Q: How does a nanobody grip a surface where greasy side chains and exposed strand backbone lie among charges of both signs?

A: It has to cover the nonpolar parts while giving the polar groups it buries new partners. That is the problem posed by this HPF/RaiA family ribosome-associated protein from Flavobacteriaceae. All structures and binding effects here are predictions, not measurements, and may be mistaken.

Q: These are the sequences, each numbered sequentially rather than by an antibody scheme.

Target: MTVDINCAEASCNGNLYEYVIKQLLKLEARYNWLKGSKVLFKDLGEAEGKNKICEIELDIPGSGIYVSAKNSDFKLAAKEAIKILDTGLRKRKDTLYAWHSPGLPESFGGFFIENCQF

Starting nanobody: QVQLVESGGGLVQAGGSLTLSCVASGRTSSLTAMGWFRQAPGKEREFVAAIALFRDVTNYADSVKGRFTISRDDAKNTVYLQMNSLKPEETAVYYCAASRIIAGGASPSDWDYWGQGTQVTVSS

A model of the two together, with the target as the first chain:
């Protein structure tokens, strides 16, 4: 699985980067049809409380999956986002199993939310 | 755990405008999208519009594109639906919905939380 982590608007440290990579590789081990992920960290600035955002978009067969979560700290935001993704991936696994034929899956979307259907 | 409260419904003449609001409260930190559905008497609940939180990414039902605008206020955990050029067939109960994840189409089953609804009536 390709992993793309963007911290352009926020400070990321090696511990955060390593945590996210490790957690996404654990998801890939459980869901072997994951093709790639884009992770974006945002800082909303001087808002009180939870102002750190983790956004994750997964490239999977069918429509992509996108989640955002906010918390007081980027690692907590990432942890929550990944937990929600695991729930969504379990639901998608059931759907993909029912409809997939043997062979190479086709990509149904890109790495951006605008390719997901609401 | 998440509560959604709609407001702004009412009676309006055809061609008129109305703005709906939806306030989210409770455990809102993990909400990823909010949106609007509507249900006319005797019909199924249908998708109107949705917005991803913390991004300006939106989706609209074809029947409302160019007339309706969804927007958000992150500080207030509120989304708005500006409805212009309203038609009598848009008379319905309008429901706010929210989801922790964007993972599919505009089916009602893809949304985790729902409001009580607000009536919009468009007179001829």
């Amino acid at each position: 699985m390709t992993v793309d982590i963007n911290c352009a608007e926020a400070s990321c440290n090696g511990n955060l980067y390593e945590y996210v990579i490790k957690q996404l590789l654990k998801l890939e081990a459980r869901y072997n049809w994951l093709k790639g992920s884009k992770v974006l960290f945002k800082d909303l600035g001087e808002a009180e409380g939870k102002n750190k955002i983790c956004e994750i978009e997964l490239d999977i067969p069918g429509s992509g999956i996108y989640v955002s979560a906010k918390n007081s700290d980027f690692k907590l935001a990432a942890k929550e986002a990944i937990k929600i993704l695991d729930t969504g991936l379990r639901k998608r696994k059931d759907t993909l199993y029912a409809w997939h034929s043997p062979g190479l899956p086709e990509s149904f979307g890109g790495f951006f939310i605008e390719n997901c259907q609401f | 755990q998440v509560q959604l409260v709609e407001s702004g419904g009412g009676l309006v003449q055809a061609g008129g405008s109305l703005t709906l609001s939806c306030v989210a409260s409770g455990r809102t930190s993990s909400l990823t999208a909010m949106g609007w559905f509507r249900q006319a008497p005797g019909k199924e609940r249908e998708f109107v519009a949705a917005i991803a939180l913390f991004r300006d990414v939106t989706n609209y039902a074809d029947s409302v594109k160019g007339r309706f605008t969804i927007s958000r206020d992150d500080a207030k955990n509120t989304v708005y639906l500006q409805m212009n050029s309203l038609k009598p067939e848009e008379t319905a109960v309008y429901y706010c919905a929210a989801s922790r994840i964007i993972a599919g189409g505009a089916s009602p089953s893809d949304w985790d939380y729902w409001g009580q609804g607000t009536q919009v009536t468009v007179s001829s």

What does T32S do in the binder's CDR1?

A: It is predicted to be beneficial and is carried forward. Ser32 keeps threonine's hydrogen bond to the backbone of target Ser68 and its packing on target Tyr66, but leaves target Val67 to binder Ile101. Salt bridges appear from binder Arg55 to target Glu57 and from binder Asp110 to target Lys91. Dropping the methyl may let the loops settle closer.

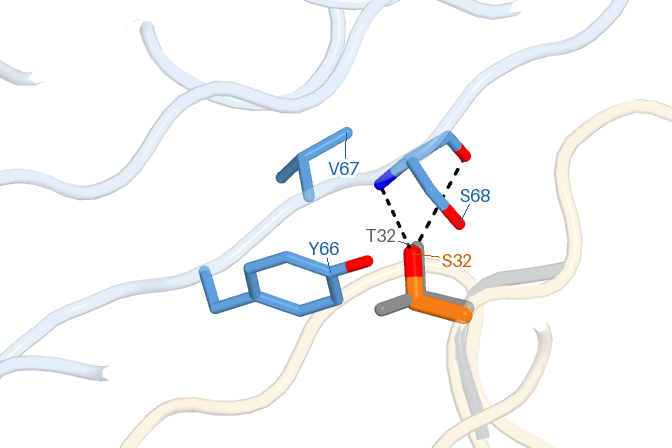
T32S beside target Tyr66, Val67 and Ser68, with the old side chain gray, the new one orange and target residues blue. Only one of the repeated predictions is pictured each time, with dashes for its possible hydrogen bonds; the discussion ignores those that don't recur across predictions.

Q: What about R100Y + I101T + A106F in CDR3?

A: The mutant ranks worse than the best design so far. Tyr100 rests on target Ile84 as arginine did, and Phe106 reaches target Ser107. But Thr101 keeps only Ile65 of the target's Ile65, Val67 and Ile84 patch, and the newly gained salt bridges vanish. A small polar residue probably suits that patch poorly, though the mutations are not tested separately.

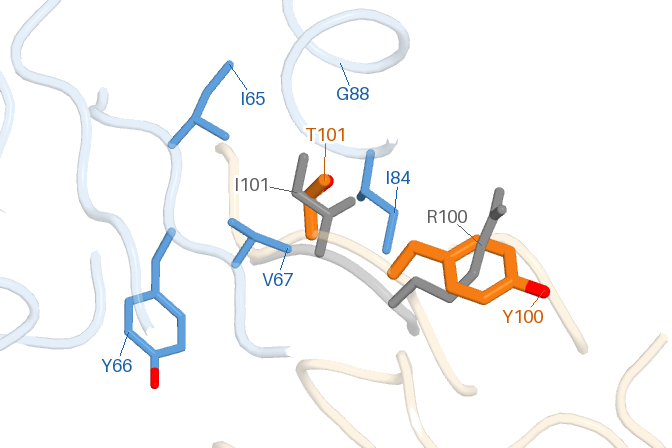
I101T and R100Y near target Ile65, Val67 and Ile84.

Q: And R55N + G104R + S109Y?

A: Computed binding drops sharply. No reliable complex emerges, so only the old contacts offer clues. Asparagine lacks the charge with which binder Arg55, in CDR2, pairs with target Glu55 and Glu57, while both CDR3 mutations add bulk near the target.

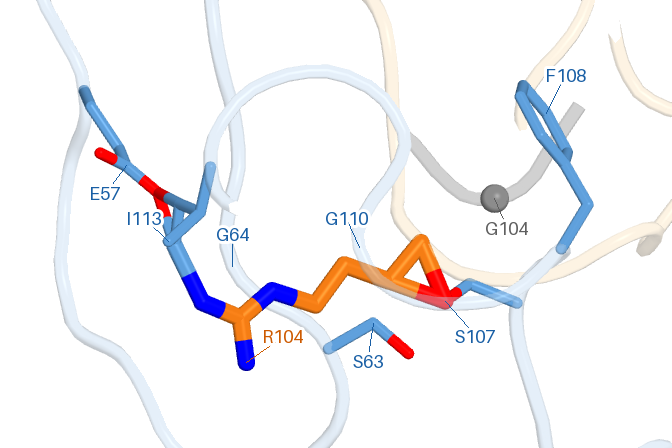
G104R near target Ser63, Gly64 and Phe108.

Q: How does R55K + I102D + G105D fare?

A: It ranks far worse, with no trustworthy placement. Binder Ile102 pairs its backbone with target Tyr66 and lies against that ring and target Phe118. Burying aspartate there could be costly, but the other mutations may contribute.

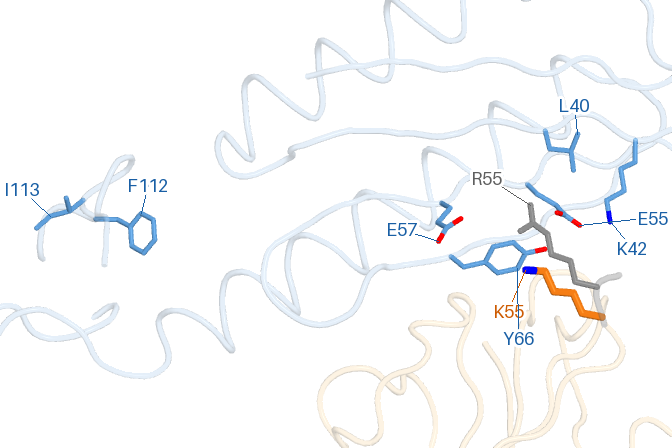
R55K near target Glu55, Glu57 and Tyr66.

Q: What happens with S32A?

A: It is predicted to be strongly deleterious, and the binding geometry becomes uncertain. Serine and threonine both offer a hydroxyl to the backbone of target Ser68. Alanine cannot, which suggests that this hydrogen bond anchors CDR1.

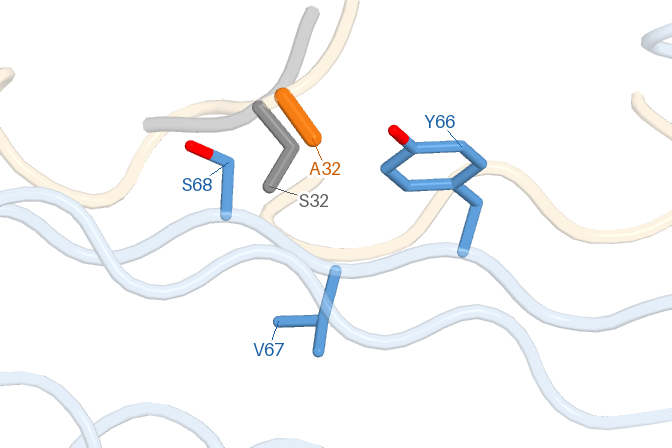
S32A beside target Tyr66, Val67 and Ser68.

Q: What of F54R + R55G + I102P?

A: Together they are predicted to weaken binding greatly, leaving no credible arrangement. Gly55 cannot form the binder's salt bridges, and Pro102 lacks the amide hydrogen used in strand pairing. Binder Phe54 had leaned on target Ile53 and Lys70, but the effect of replacing it cannot be separated out.

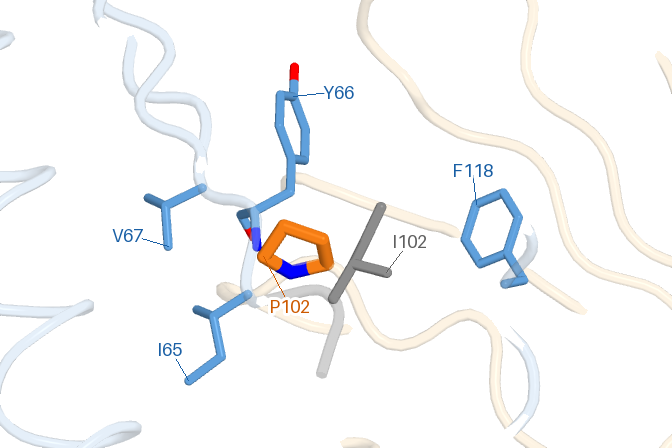
I102P near target Ile65, Tyr66 and Phe118, overlaid on the earlier design's pose.

Q: And R55W + I101Y + G104F?

A: This mutant ranks much worse and cannot be placed with confidence. It removes the binder's charge facing target Glu55 and Glu57, and its large rings may crowd the interface.

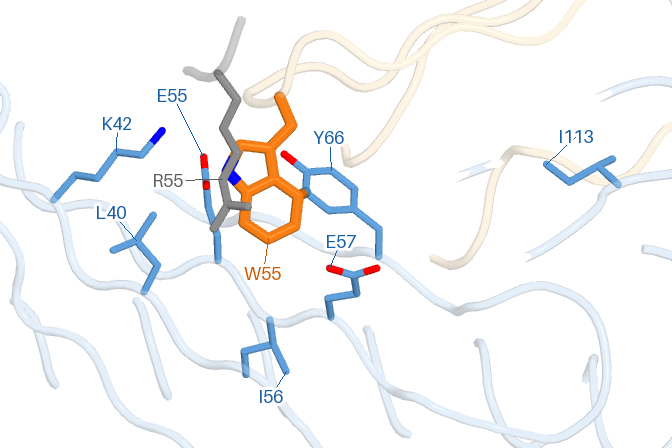
R55W near target Glu55, Glu57 and Tyr66.

Q: What does R27K do in CDR1?

A: Computed binding goes up, and it joins T32S in the best design so far. Binder Arg27 only grazes target Glu80, and lysine has no persistent partner, so the contacts do not explain the gain.

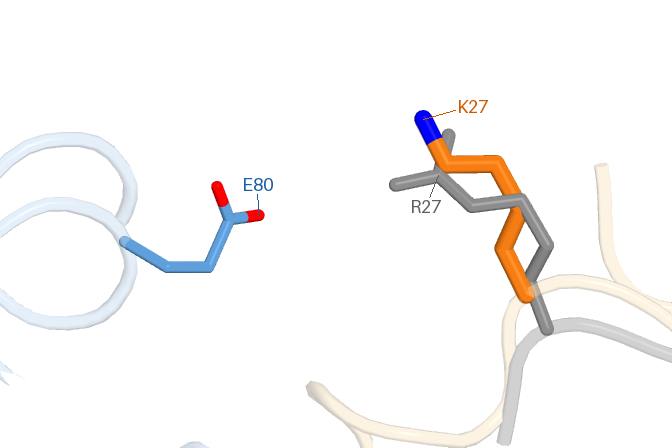
R27K near target Glu80.

Q: And S30N, in the same loop?

A: It ranks far worse. Binder Ser30 sits against target Glu80, while asparagine hydrogen-bonds to it and touches target Ile84. Elsewhere, binder Ala103 loses a backbone hydrogen bond to target Ser63. The larger residue may shift the binder, but the contacts hardly explain so large a drop.

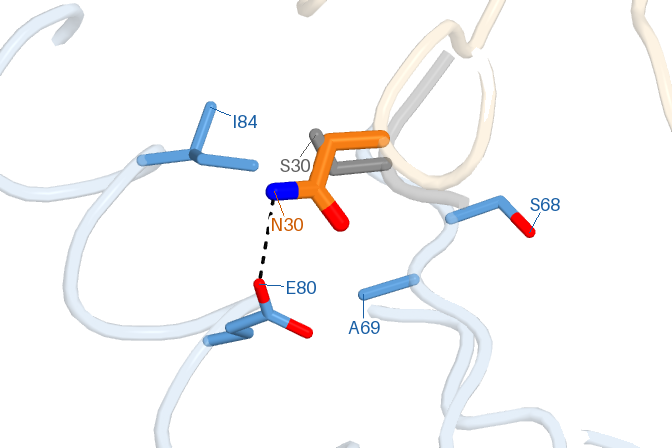
S30N near target Glu80 and Ile84.

Q: How about L31F + S32T + S109R?

A: The combination is predicted to be very deleterious and yields no dependable complex. Binder Leu31 only brushes target Ser68, and binder Ser109 bonds through its backbone to target Lys91. Thr32 is tolerated in the starting design, so the bulk of Phe31, or the charge of Arg109 near that lysine, may add to the trouble.

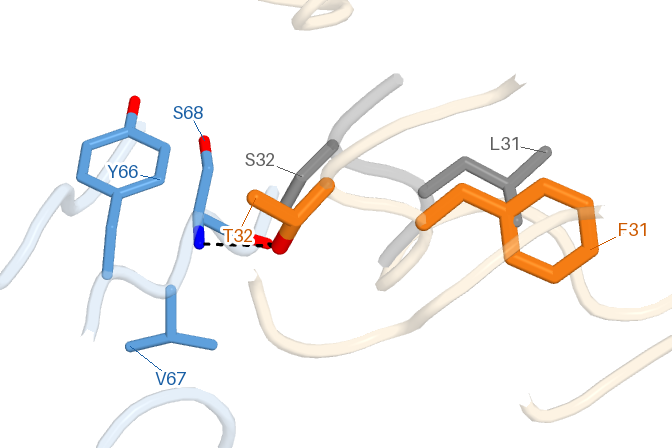
S32T and L31F near target Tyr66, Val67 and Ser68.

Q: What does R55Y do?

A: Computed binding falls steeply, and the binder's placement is unresolved. Tyrosine could in principle pack on target Tyr66 as arginine does, but it cannot form the salt bridge to target Glu55.

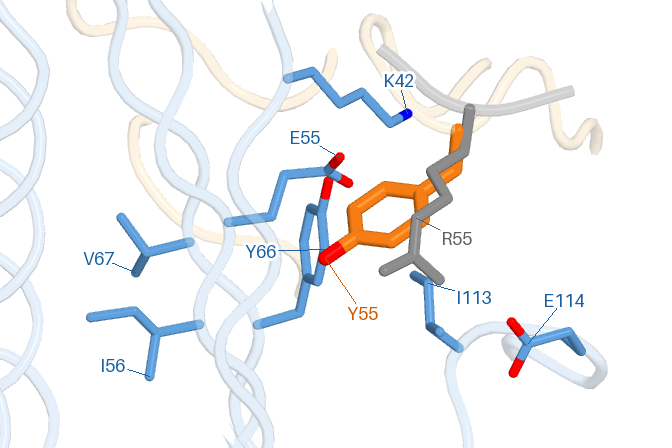
R55Y near target Glu55 and Tyr66, overlaid on the earlier design's pose.

Q: And G104H?

A: It ranks far worse, without a convincing complex. Binder Gly104 lies just off target Ser63, Gly64 and Phe118. Arginine and phenylalanine here also appear in poorly ranked mutants, so the loop may need glycine's small size or backbone freedom.

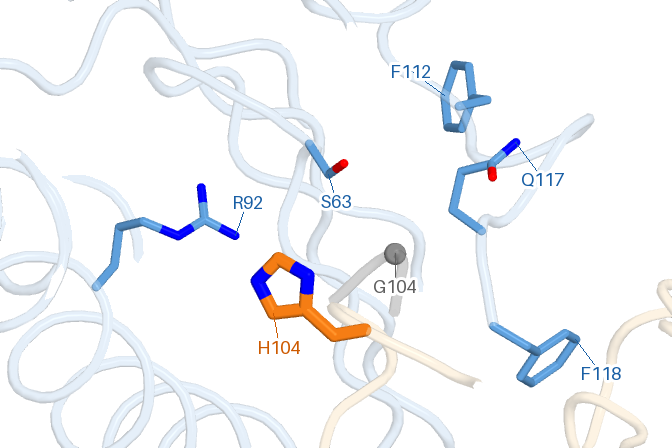
G104H near target Ser63, Arg92 and Phe118.

Q: What about R55K alone?

A: It is predicted to weaken binding. Lysine still lies on target Tyr66 but loses the salt bridge to target Glu55, and binder Ser32 slips off Tyr66. Positive charge alone seems insufficient, perhaps because arginine's longer reach and flat guanidinium group fit the carboxylate better.

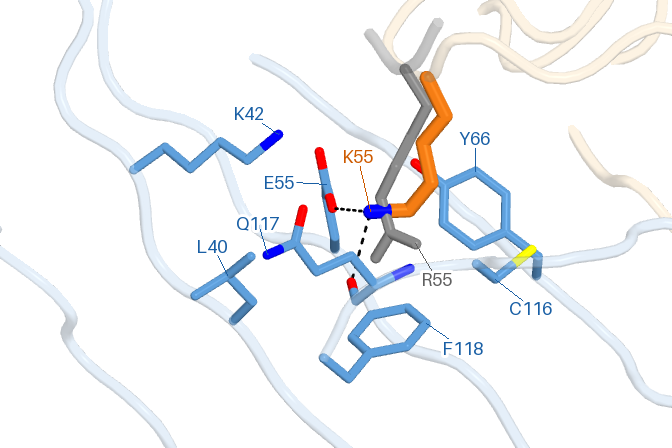
R55K near target Glu55 and Tyr66.

Q: How does S109W fare?

A: The mutant ranks worse. Trp109 keeps the backbone hydrogen bond to target Lys91, but its ring finds no steady partner. Binder Ile102 gains contact with target Ile113 while binder Ala103 loses its bond to target Ser63, hinting at an unhelpful shift of CDR3.

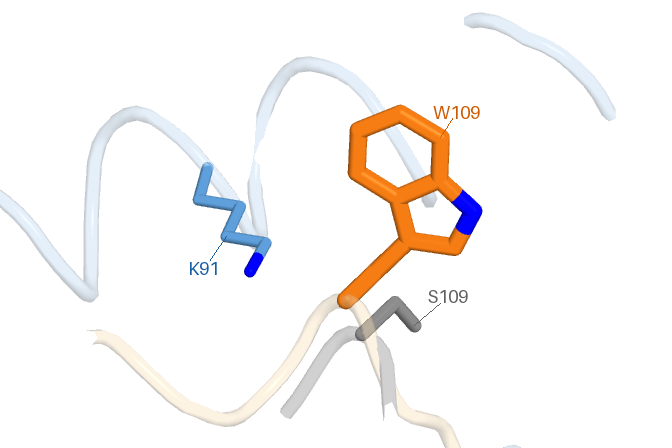
S109W beside target Lys91.

Q: And F54R + V57L + I101M?

A: This set is predicted to strengthen binding and is added to the best design so far. Leu57 packs against target Phe118, which valine scarcely reached. Met101 keeps target Ile65 and trades Val67 for Ile84 and Gly88 on the target's helix. Arg54 preserves the backbone bond to target Lys42 and the packing on target Ile53 and Ser68, despite a like charge at target Lys70. Fuller nonpolar contact is a plausible cause, though no single mutation can take the credit.

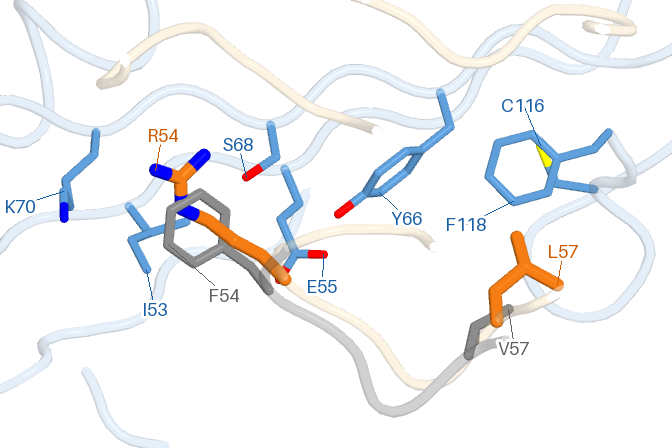
F54R and V57L near target Ile53, Ser68, Lys70 and Phe118.

Q: What comes of L31I + A52G + I102L?

A: Computed binding goes down a long way. Ile31 stays as marginal as leucine, and Gly52 gives up a faint contact with target Phe118. Leu102 still pairs with target Tyr66 but swaps target Phe118 for Phe111, and binder Ser109 loses its bond to target Lys91. Looser packing around Phe118 may be part of the cause.

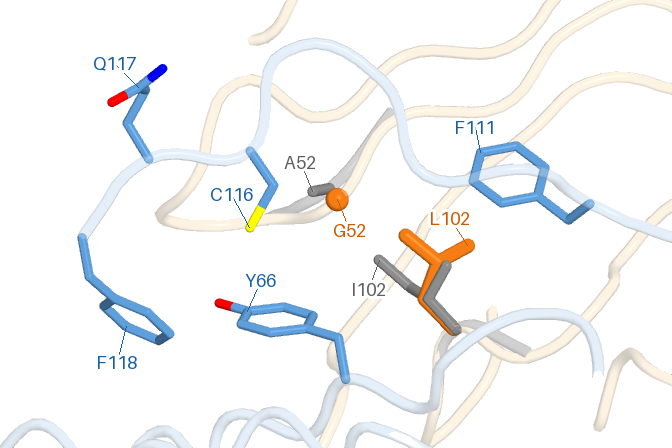
I102L and A52G near target Tyr66, Phe111 and Phe118.

Q: And I102F?

A: It is predicted to be deleterious. Phe102 retains the backbone pairing and packing with target Tyr66 but loses target Phe118, and binder Met101 leaves target Ile84. New contacts, including a hydrogen bond from binder Arg54 to target Ser68, apparently do not compensate. Like leucine, phenylalanine seems to span the target's aromatic rings less well than isoleucine.

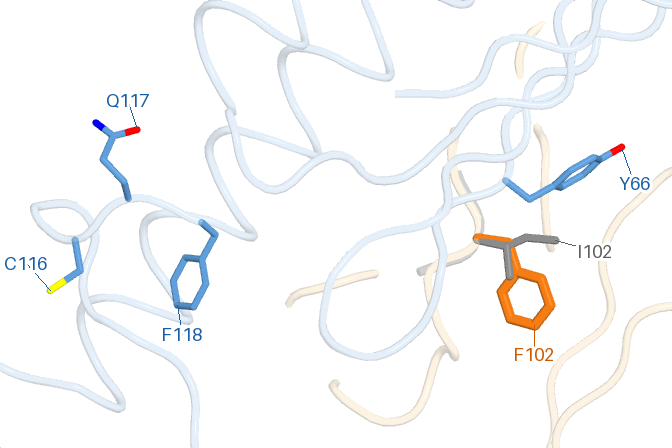
I102F near target Tyr66 and Phe118.

Q: Which design is best overall?

A: The one carrying R27K + T32S + F54R + V57L + I101M. It ranks far better than the start, and its interface is predicted with confidence.

Final nanobody: QVQLVESGGGLVQAGGSLTLSCVASGKTSSLSAMGWFRQAPGKEREFVAAIALRRDLTNYADSVKGRFTISRDDAKNTVYLQMNSLKPEETAVYYCAASRMIAGGASPSDWDYWGQGTQVTVSS

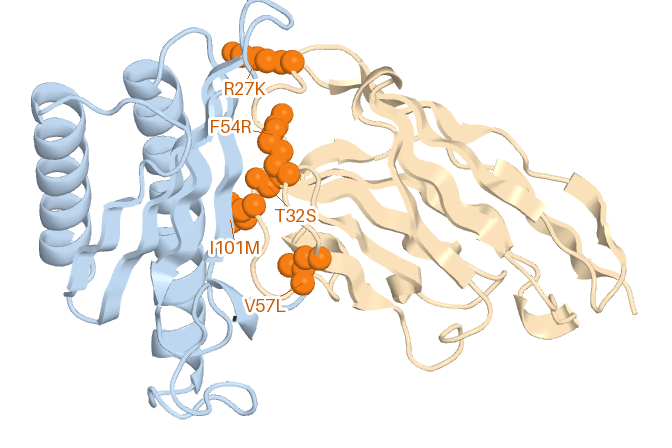
The final complex, with the target pale blue, the binder pale orange and side chains that differ from the start as orange spheres.

Q: What does this target want from a binder?

A: The predictions favor backbone pairing along the target's strand, from binder Ile102 to Tyr66 and from binder Ser29 to Lys70. Between them, binder position 32 needs a small hydroxyl side chain, preferably serine, for the backbone of target Ser68. Binder Arg55 meets target Glu55 and Glu57, and binder Asp110 meets target Lys91.

For nonpolar contact, the best design places Met101 against target Ile65 and Ile84, Ile102 between target Tyr66 and Phe118, and Leu57 on that same phenylalanine. The predictions favor keeping binder Ser30, Gly104 and Ser109 small. They disfavor replacing Arg55, even with lysine, removing the hydroxyl at 32, or exchanging Ile102 for a ring.